# Reading a minibinder interface on Adhesion G-protein coupled receptor G1-like

The surface this binder covers combines strands bearing nonpolar side chains, several loops and a helix near the start of the target chain. It belongs to Adhesion G-protein coupled receptor G1-like from Cyprinidae, and the sequence shown may be just one domain. All structures and binding effects described here come from computation, and none is a laboratory measurement.

Target sequence: MALDNLEYKMEEMEKSNKSNAMIVMGDVIGLVHVQAKNTETKEINICYSSEHAMAVESQNFMNTNCSWYTKISKEAFYKSRLENNGTAFVGVLLFRNMINMNETKNYTVLNNEVYGITMRAKIYNLTENIDIFFTHNDKVGKASCSSWDGKGELKWTTSGCETEINNTIKCSCSHLTFFAVLM

Starting binder, 63 residues: MKTKKERFKEAFDKEYGEVLDELEDLIENGDGETAFAAKFQYLDLELGYELTLEQLEEEEAAQ

Structure prediction before any mutation:
Amino acid sequence: MALDNLEYKMEEMEKSNKSNAMIVMGDVIGLVHVQAKNTETKEINICYSSEHAMAVESQNFMNTNCSWYTKISKEAFYKSRLENNGTAFVGVLLFRNMINMNETKNYTVLNNEVYGITMRAKIYNLTENIDIFFTHNDKVGKASCSSWDGKGELKWTTSGCETEINNTIKCSCSHLTFFAVLM
Amino acid sequence: MKTKKERFKEAFDKEYGEVLDELEDLIENGDGETAFAAKFQYLDLELGYELTLEQLEEEEAAQ
């Protein structure tokens, strides 16, 4: 399972004291970010481009020109530390060029993209949600941020995610699994 | 004599080669939901393969 692969990479990085590793593999872009035991917990943003995903500390984010990103709250990092003996992890995968569902489902997947996020911990019921910001879809009339637990039948649910549509799309979710915007 | 990397590639192909072929067929010929699920599973296997190769290369370089 794709998130299990990230978690094995996280373990490797902890052992080698690496803080960031980019994954670039055709239709998959990813990042693993590690905050070491006994360090100050930092809020980070994961900035996406056509070529990679990069971790940027929130205090430095305003100096970047990034409008396509995932925001990971300090609360989420604290929960990761609780389950990992003080080390905090986040890993993301962006699956690109996914195939659209047929019309009998009455929806399509925005940009044919799926996001997978794990912190090597059970993350749910966040009060400071995980936010995903999209800049490529200003013409979306009806959109719904949805998640799937990655197991069994492909079933998308809106439970635990809020969708905000202005000039951009913002998905705000209180848990971590696989995410897509359904239209 | 085969390296760890070569042995891994052979083991992976033996275990997953037919599954990957079936997934490719489903991606090309399946209905939308089936093709979507097949693409997802295909990328999952490919990611695991590439990450394992990367780890083995790092181990080899450290020797």
């Amino acid at each position: 399972m794709a998130l299990d692969n990230l978690e094995y990479k996280m373990e490797e990085m902890e052992k080698s004291n690496k803080s960031n590793a980019m994954i670039v593999m055709g239709d998959v872009i990813g990042l693993v970010h590690v905050q070491a035991k006994n360090t100050e917990t930092k809020e980070i943003n994961i900035c996406y481009s056509s070529e990679h995903a990069m971790a940027v500390e929130s205090q430095n984010f305003m100096n970047t020109n990034c409008s396509w990103y995932t925001k990971i709250s300090k609360e989420a990092f604290y929960k990761s530390r609780l389950e990992n003996n003080g080390t905090a992890f986040v890993g993301v995968l962006l699956f690109r060029n996914m195939i659209n569902m047929n019309e009998t489902k009455n929806y399509t997947v925005l940009n044919n993209e799926v996001y997978g996020i794990t912190m090597r911990a059970k993350i749910y019921n966040l009060t400071e949600n995980i936010d995903i910001f999209f800049t490529h879809n200003d013409k979306v009339g009806k959109a719904s941020c949805s998640s799937w637990d990655g197991k069994g039948e492909l079933k998308w649910t809106t439970s635990g995610c809020e969708t905000e549509i202005n000039n951009t799309i913002k998905c705000s979710c209180s848990h971590l699994t696989f995410f897509a915007v359904l239209m | 004599m085969k390296t760890k990397k070569e042995r891994f590639k052979e083991a992976f192909d033996k275990e997953y080669g037919e599954v990957l072929d079936e997934l490719e067929d489903l991606i090309e010929n399946g209905d939308g939901e089936t093709a979507f699920a097949a693409k997802f599973q295909y990328l999952d296997l490919e990611l695991g393969y590439e990450l394992t190769l990367e780890q083995l290369e790092e181990e080899e370089a450290a020797q």

The binder meets this surface mainly through its second helix. Each design mutates the baseline, meaning the best binder so far, and is compared with it.

## Design 1

Q: What happens when the binder takes E33D and L47E together?

A: Predicted binding is weaker, so both are dropped. Binder L47 rests against target N5, M25 and L93, whereas glutamate keeps only L93. Binder D33 preserves the salt bridge to target K105, but binder E54 loses its bridge to target K9. A charge among nonpolar neighbours is a plausible cost, though neither mutation is tested alone.

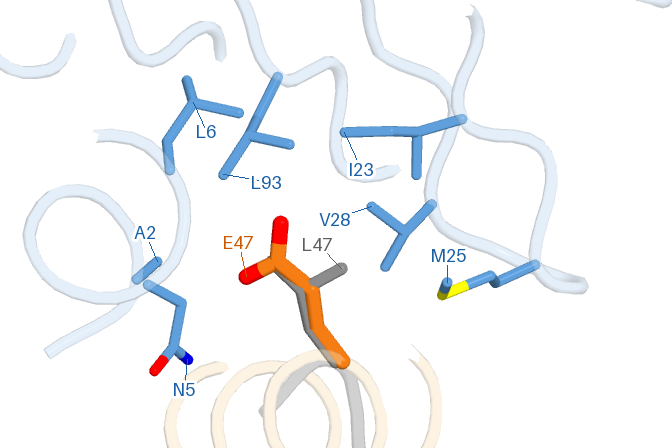
L47E near target N5, M25 and L93, with the old side chain gray, the new one orange and target residues blue. Throughout, dashed lines are the polar contacts of just the one model drawn; the description keeps to bonds found in a majority of the models.

## Design 2

Q: How does G48M affect the binder?

A: Predicted binding is about the same, and glycine stays. Binder G48 only grazes target N5, while methionine settles against it. Extra contact with this polar residue apparently offers little.

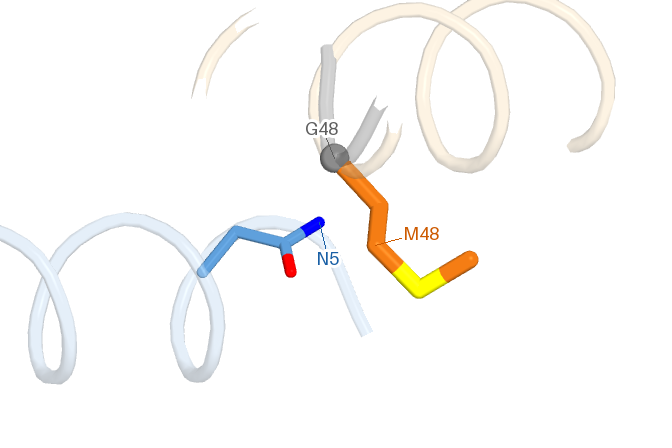
G48M beside target N5.

## Design 3

Q: What comes of pairing A37K with E46R?

A: The pair is predicted to strengthen binding and joins the baseline. Binder A37 has no consistent partner, but lysine reaches a target loop and hydrogen-bonds to the backbone of G152. Binder R46 lies against target M25, as glutamate did. The new bond may help, as may the more positive charge, but the credit cannot be divided.

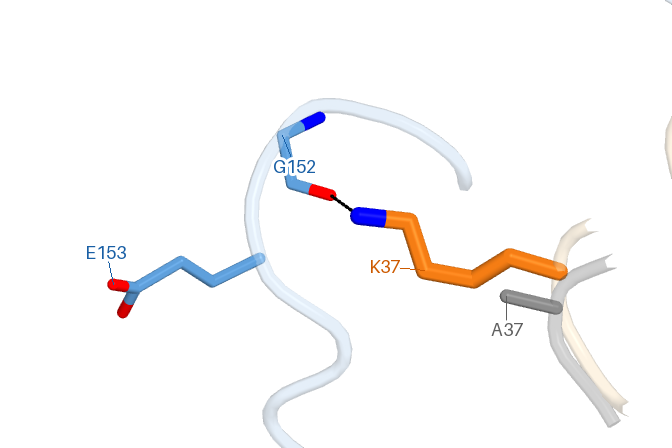
A37K with target G152 and E153.

## Design 4

Q: How does the binder fare with R46M and E50R?

A: Predicted binding hardly changes, and neither is kept. Both binder positions touch target M25 before and after. Each of these side chains has a stretch of carbon atoms to lay against methionine, which may make them similar partners, though opposing effects could also cancel.

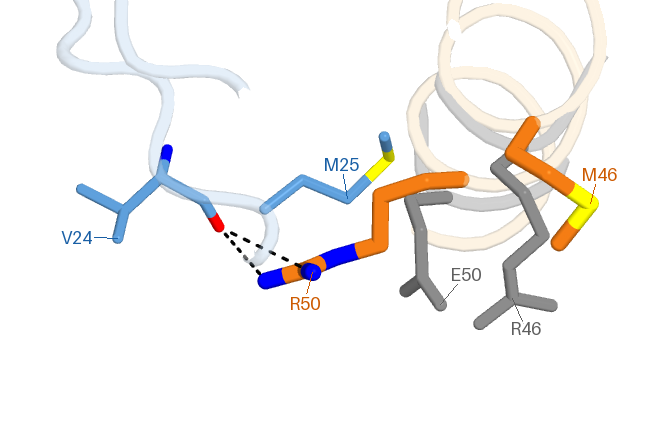
E50R and R46M with target V24 and M25.

## Design 5

Q: What does L43V do?

A: It is predicted to weaken binding, so leucine remains. Binder L43 sits against target D27, V28 and F95. Valine keeps the latter two and trades D27 for M25, while the binder's E33 bridge to target K105 and its A35 and F36 contacts with target I99 disappear. The shorter, branched side chain probably seats the helix differently.

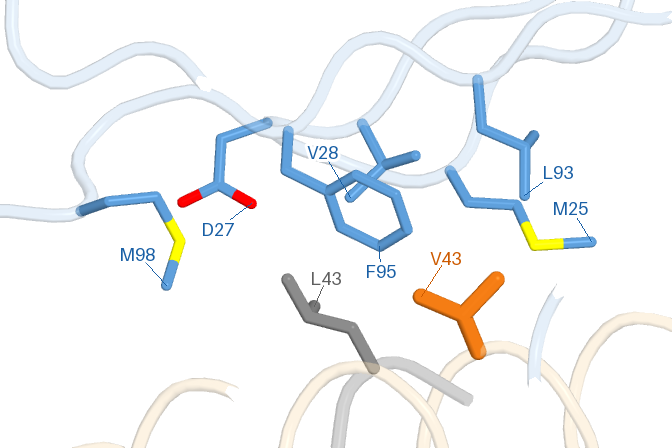
L43V among target M25, D27, V28 and F95.

## Design 6

Q: What is the effect of Q55R?

A: Predicted binding is essentially unchanged, and the baseline stands. Binder Q55 already touches E12 on the target helix, and arginine adds a salt bridge to it. At the edge of an interface, water competes for both charges, which may explain the lack of gain.

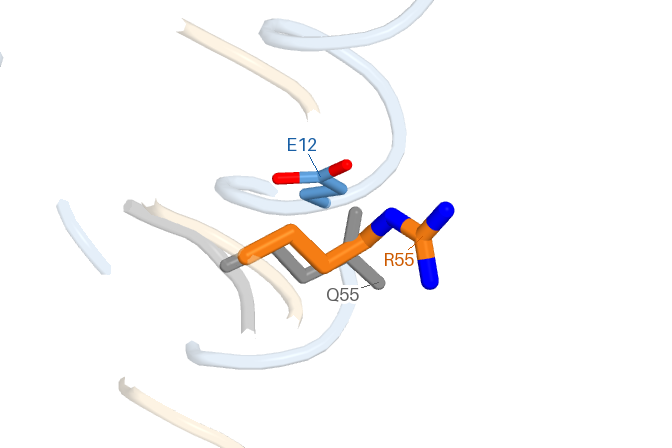
Q55R beside target E12.

## Design 7

Q: How do K37R and R46Y work together?

A: They leave predicted binding about level and are set aside. Binder R37 keeps lysine's bond to the target G152 backbone and also reaches target M1 and W148. Binder Y46 stays on target M25 and hydrogen-bonds to the backbone of target V24.

The binder shifts, forming hydrogen bonds from G30 and G32 to target N100 while losing its bridge to target K105 and contacts with target I99. Gains and losses seem to balance.

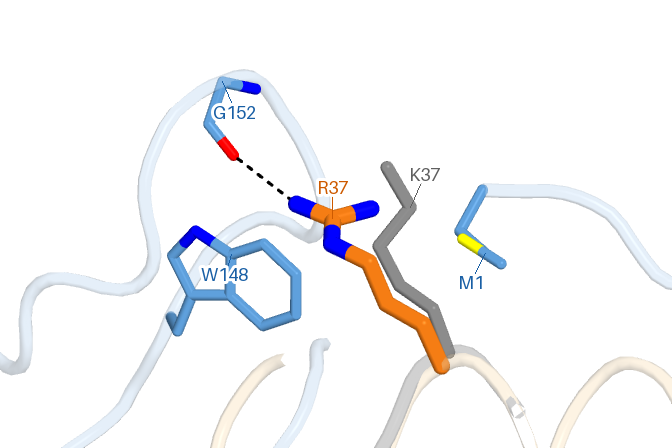
K37R with target M1, W148 and G152, with the old binder laid onto the new pose.

## Design 8

Q: What about combining R46Y with G48M?

A: Predicted binding stays much the same, so neither is adopted. Binder Y46 keeps the target M25 contact and adds the V24 backbone bond, while binder M48 meets target N5. The binder again shifts toward target N100 at the expense of K105 and I99. Tyrosine is common to both shifted designs, suggesting that it drives the move.

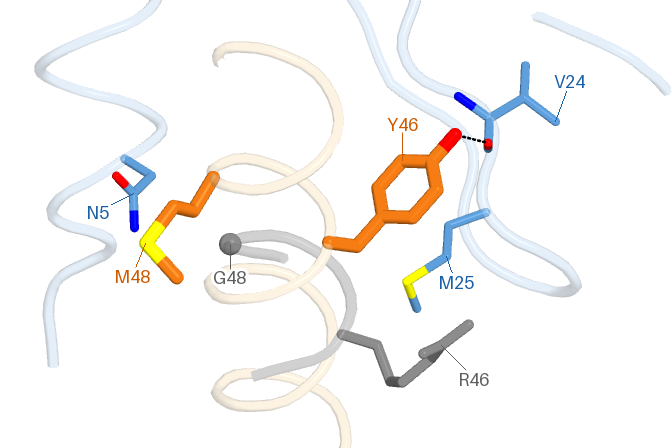
R46Y and G48M with target N5, V24 and M25.

## Design 9

Q: How does the binder respond to E50F?

A: Predicted binding is stronger, and F50 enters the baseline. Its partner is still target M25, so the gain is not explained by a new pairing. An aromatic ring probably covers methionine's sulfur and carbons better than a charged side chain does, whether glutamate or the arginine tried earlier.

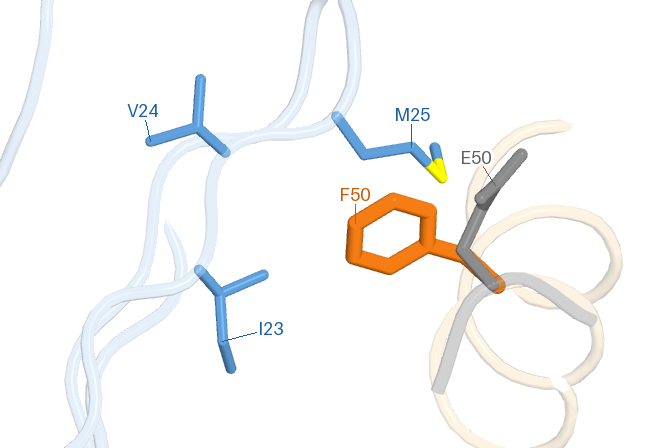
E50F with target I23, V24 and M25.

## Design 10

Q: What follows from F40I?

A: It is predicted to weaken binding greatly and is discarded. Binder F40 nestles among target F95, W148, G150 and F178. Isoleucine retains only F95 and picks up M98, and the binder also loses contacts with target T104 and K105. Being nonpolar seems insufficient here: this aromatic cluster probably needs a ring's reach and flat face.

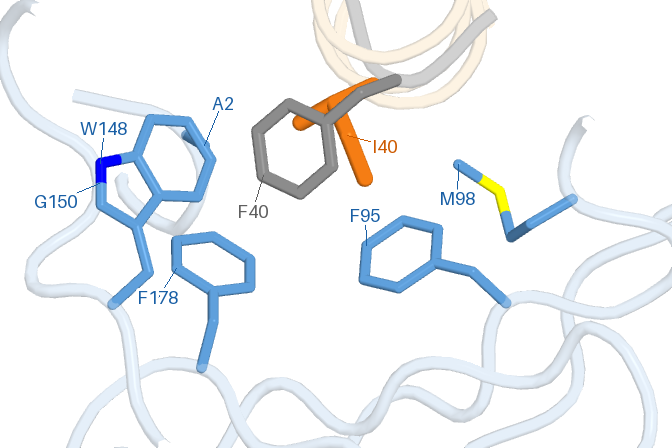
F40I among target F95, M98, W148, G150 and F178.

## Design 11

Q: What does F36V mean for binding?

A: Predicted binding is far weaker, so phenylalanine stays. Binder F36 spans target M98, I99, M101, V114, L154 and W156. Valine touches target N100, M101 and L154, leaving the rest uncovered, and the binder's contacts with target T104 and K105 suffer too. Valine is probably too small to fill this hydrophobic pocket.

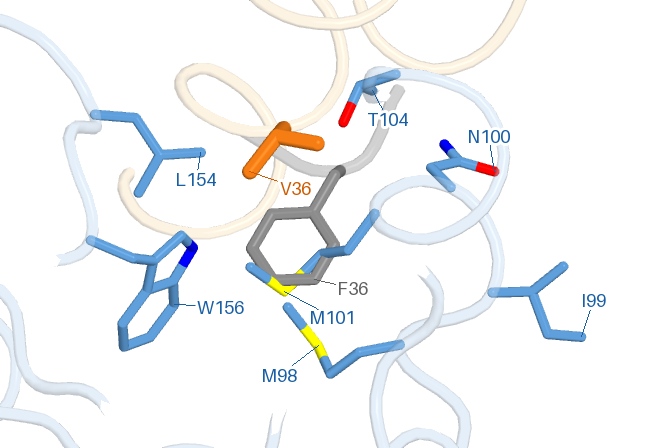
F36V among target M98, I99, M101, L154 and W156.

## Design 12

Q: How does K39V turn out?

A: The mutation is predicted to weaken binding sharply and is not kept. Binder K39 lies along target M98 and I99, forms a salt bridge with target D27 and hydrogen-bonds to the target N97 backbone. Valine keeps only M98. Lysine appears to do double duty, with its carbon chain against nonpolar residues and its charged tip satisfying polar ones.

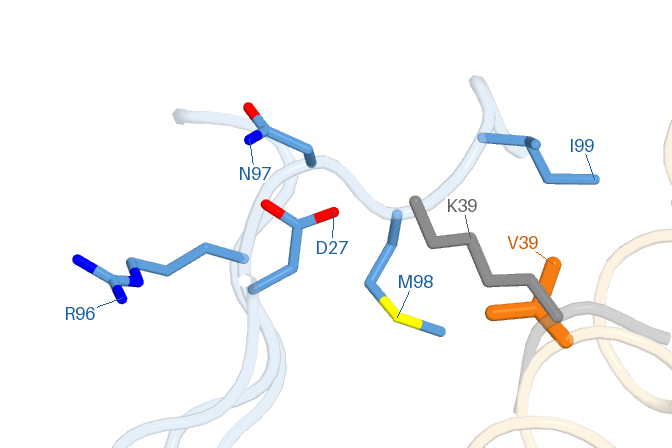
K39V with target D27, N97, M98 and I99.

## Design 13

Q: What happens with D44F?

A: Predicted binding is weaker, and aspartate is retained. Binder D44 touches target M1 and hydrogen-bonds to target N5 and the A2 backbone. Phenylalanine reaches target F95 and F178 but gives up M1 and the side-chain hydrogen bonds, keeping a bond to N5 through its own backbone. The aromatic contacts apparently do not repay the loss of an acceptor at the start of the target helix.

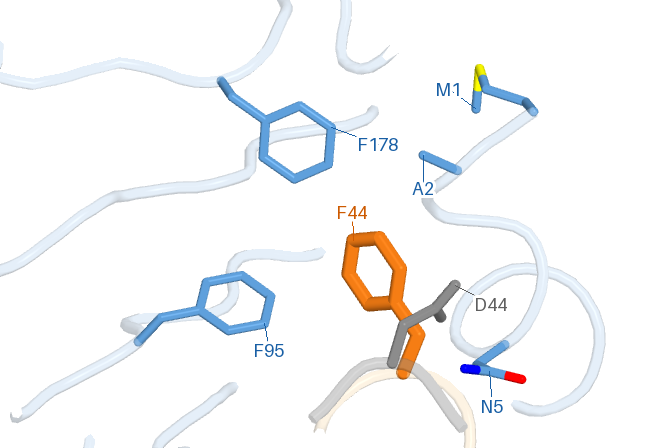
D44F with target M1, A2, N5, F95 and F178.

## Design 14

Q: What does E33Q change?

A: It is predicted to weaken binding, so the baseline keeps glutamate. Binder E33 forms a salt bridge with target K105 and bonds through its backbone to target T104. Glutamine loses both and turns to target L154, hydrogen-bonding to its backbone. The two side chains are similar in size, so charge probably helps hold this end of the helix in its present pose.

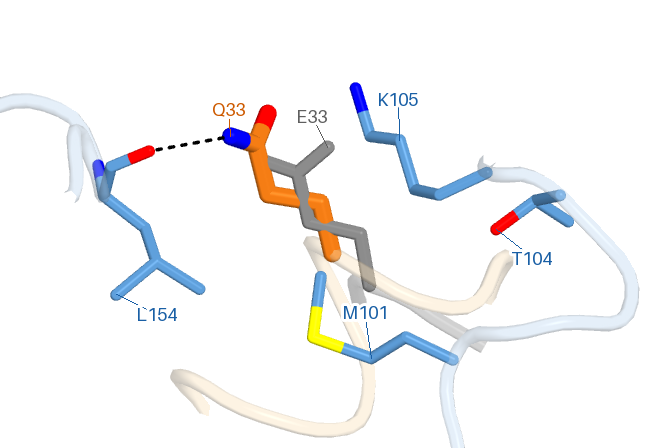
E33Q with target T104, K105 and L154.

## Design 15

Q: What is the result of D44E?

A: Predicted binding is stronger, and E44 is carried forward. Glutamate keeps target M1 and the bond to the A2 backbone, gives up the bonds to target N5 and gains contact with target F95. Nearby, binder L47 moves from target N5 to A2. The extra methylene seems to reach the aromatic patch while preserving the acceptor that phenylalanine lacks.

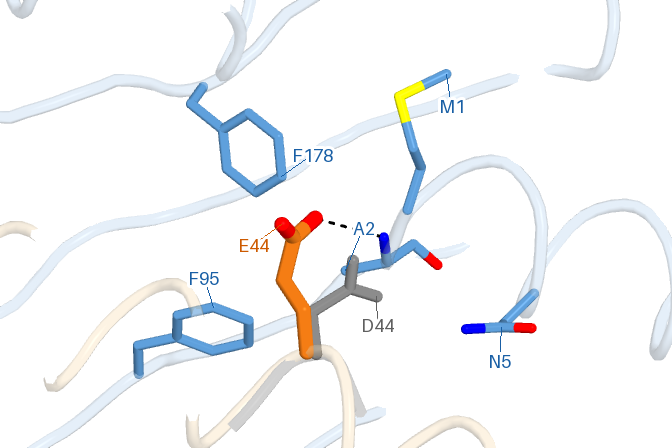
D44E with target M1, A2, N5 and F95.

## Design 16

Q: Where do F40L and E44P leave the binder?

A: Predicted binding is much weaker, and both are dropped. Binder L40 keeps target F95, M98 and W148 and adds V114, but loses G150 and F178. Binder P44 loses target M1 and the A2 backbone bond, and proline may also strain the helix. Either could be responsible, although losing the ring at binder position 40 echoes F40I.

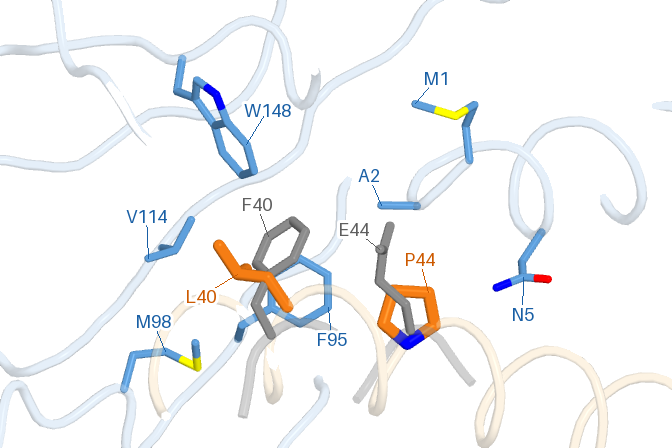
F40L and E44P with target M1, A2, F95, M98, V114 and W148.

## Design 17

Q: What does G32S bring?

A: Predicted binding holds about steady, and glycine remains. Binder G32 skims the target loop around I99 to T104. Serine touches target M101 and hydrogen-bonds to target T104, perhaps merely replacing a bond that water would supply.

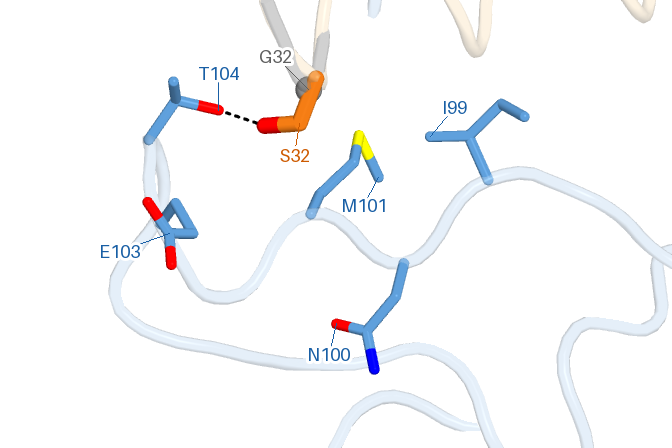
G32S beside target N100, M101 and T104.

## Design 18

Q: How do F36V and K37E fare as a pair?

A: They are predicted to weaken binding severely, and neither is kept. Of phenylalanine's pocket, binder V36 retains only target L154. Binder K37 by now leans on L154 too, and glutamate keeps that contact while adding a backbone hydrogen bond. F36V alone already causes a large predicted loss, so this design says little about K37E.

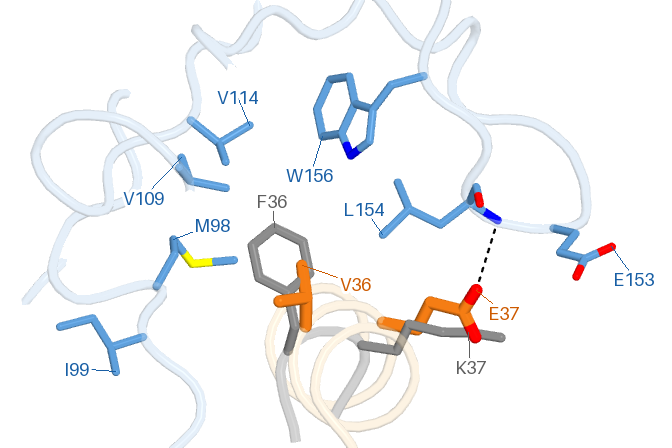
F36V and K37E with target M98, I99, V114, L154 and W156.

## The resulting binder

The best binder is Design 15, carrying A37K, D44E, E46R and E50F. Its predicted binding is far stronger than that of the starting binder, and its interface is modelled with confidence.

Final sequence: MKTKKERFKEAFDKEYGEVLDELEDLIENGDGETAFKAKFQYLELRLGYFLTLEQLEEEEAAQ

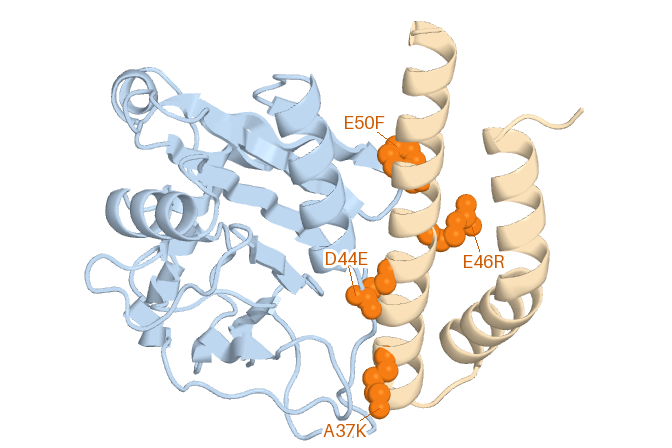
The whole final complex, with the target pale blue, the binder pale orange and side chains that differ from the start as orange spheres.

## What this target wants

The predictions favor a helix anchored by two aromatic rings: binder F36 in the pocket lined by target M98, M101, V114, L154 and W156, and binder F40 against target F95, W148 and F178. Further along, they favor leucine at binder position 43, against target V28 and F95, and phenylalanine at 50, over target M25. Leucine at 47 is supported less directly.

They also favor well-placed charges. Binder K39 pairs with target D27, binder E33 pairs with target K105, and binder E44 accepts a backbone hydrogen bond from target A2 while touching F95. Binder K37 and R46 are favored as a pair, with their separate roles unresolved.

The changes to avoid, by these predictions, are smaller aliphatic side chains at binder positions 36 and 40, valine at 39 or 43, and loss of the acid at 33 or 44. The extra contacts tried at binder positions 32, 48 and 55 leave predicted binding about the same, so a new contact alone is no assurance of a gain.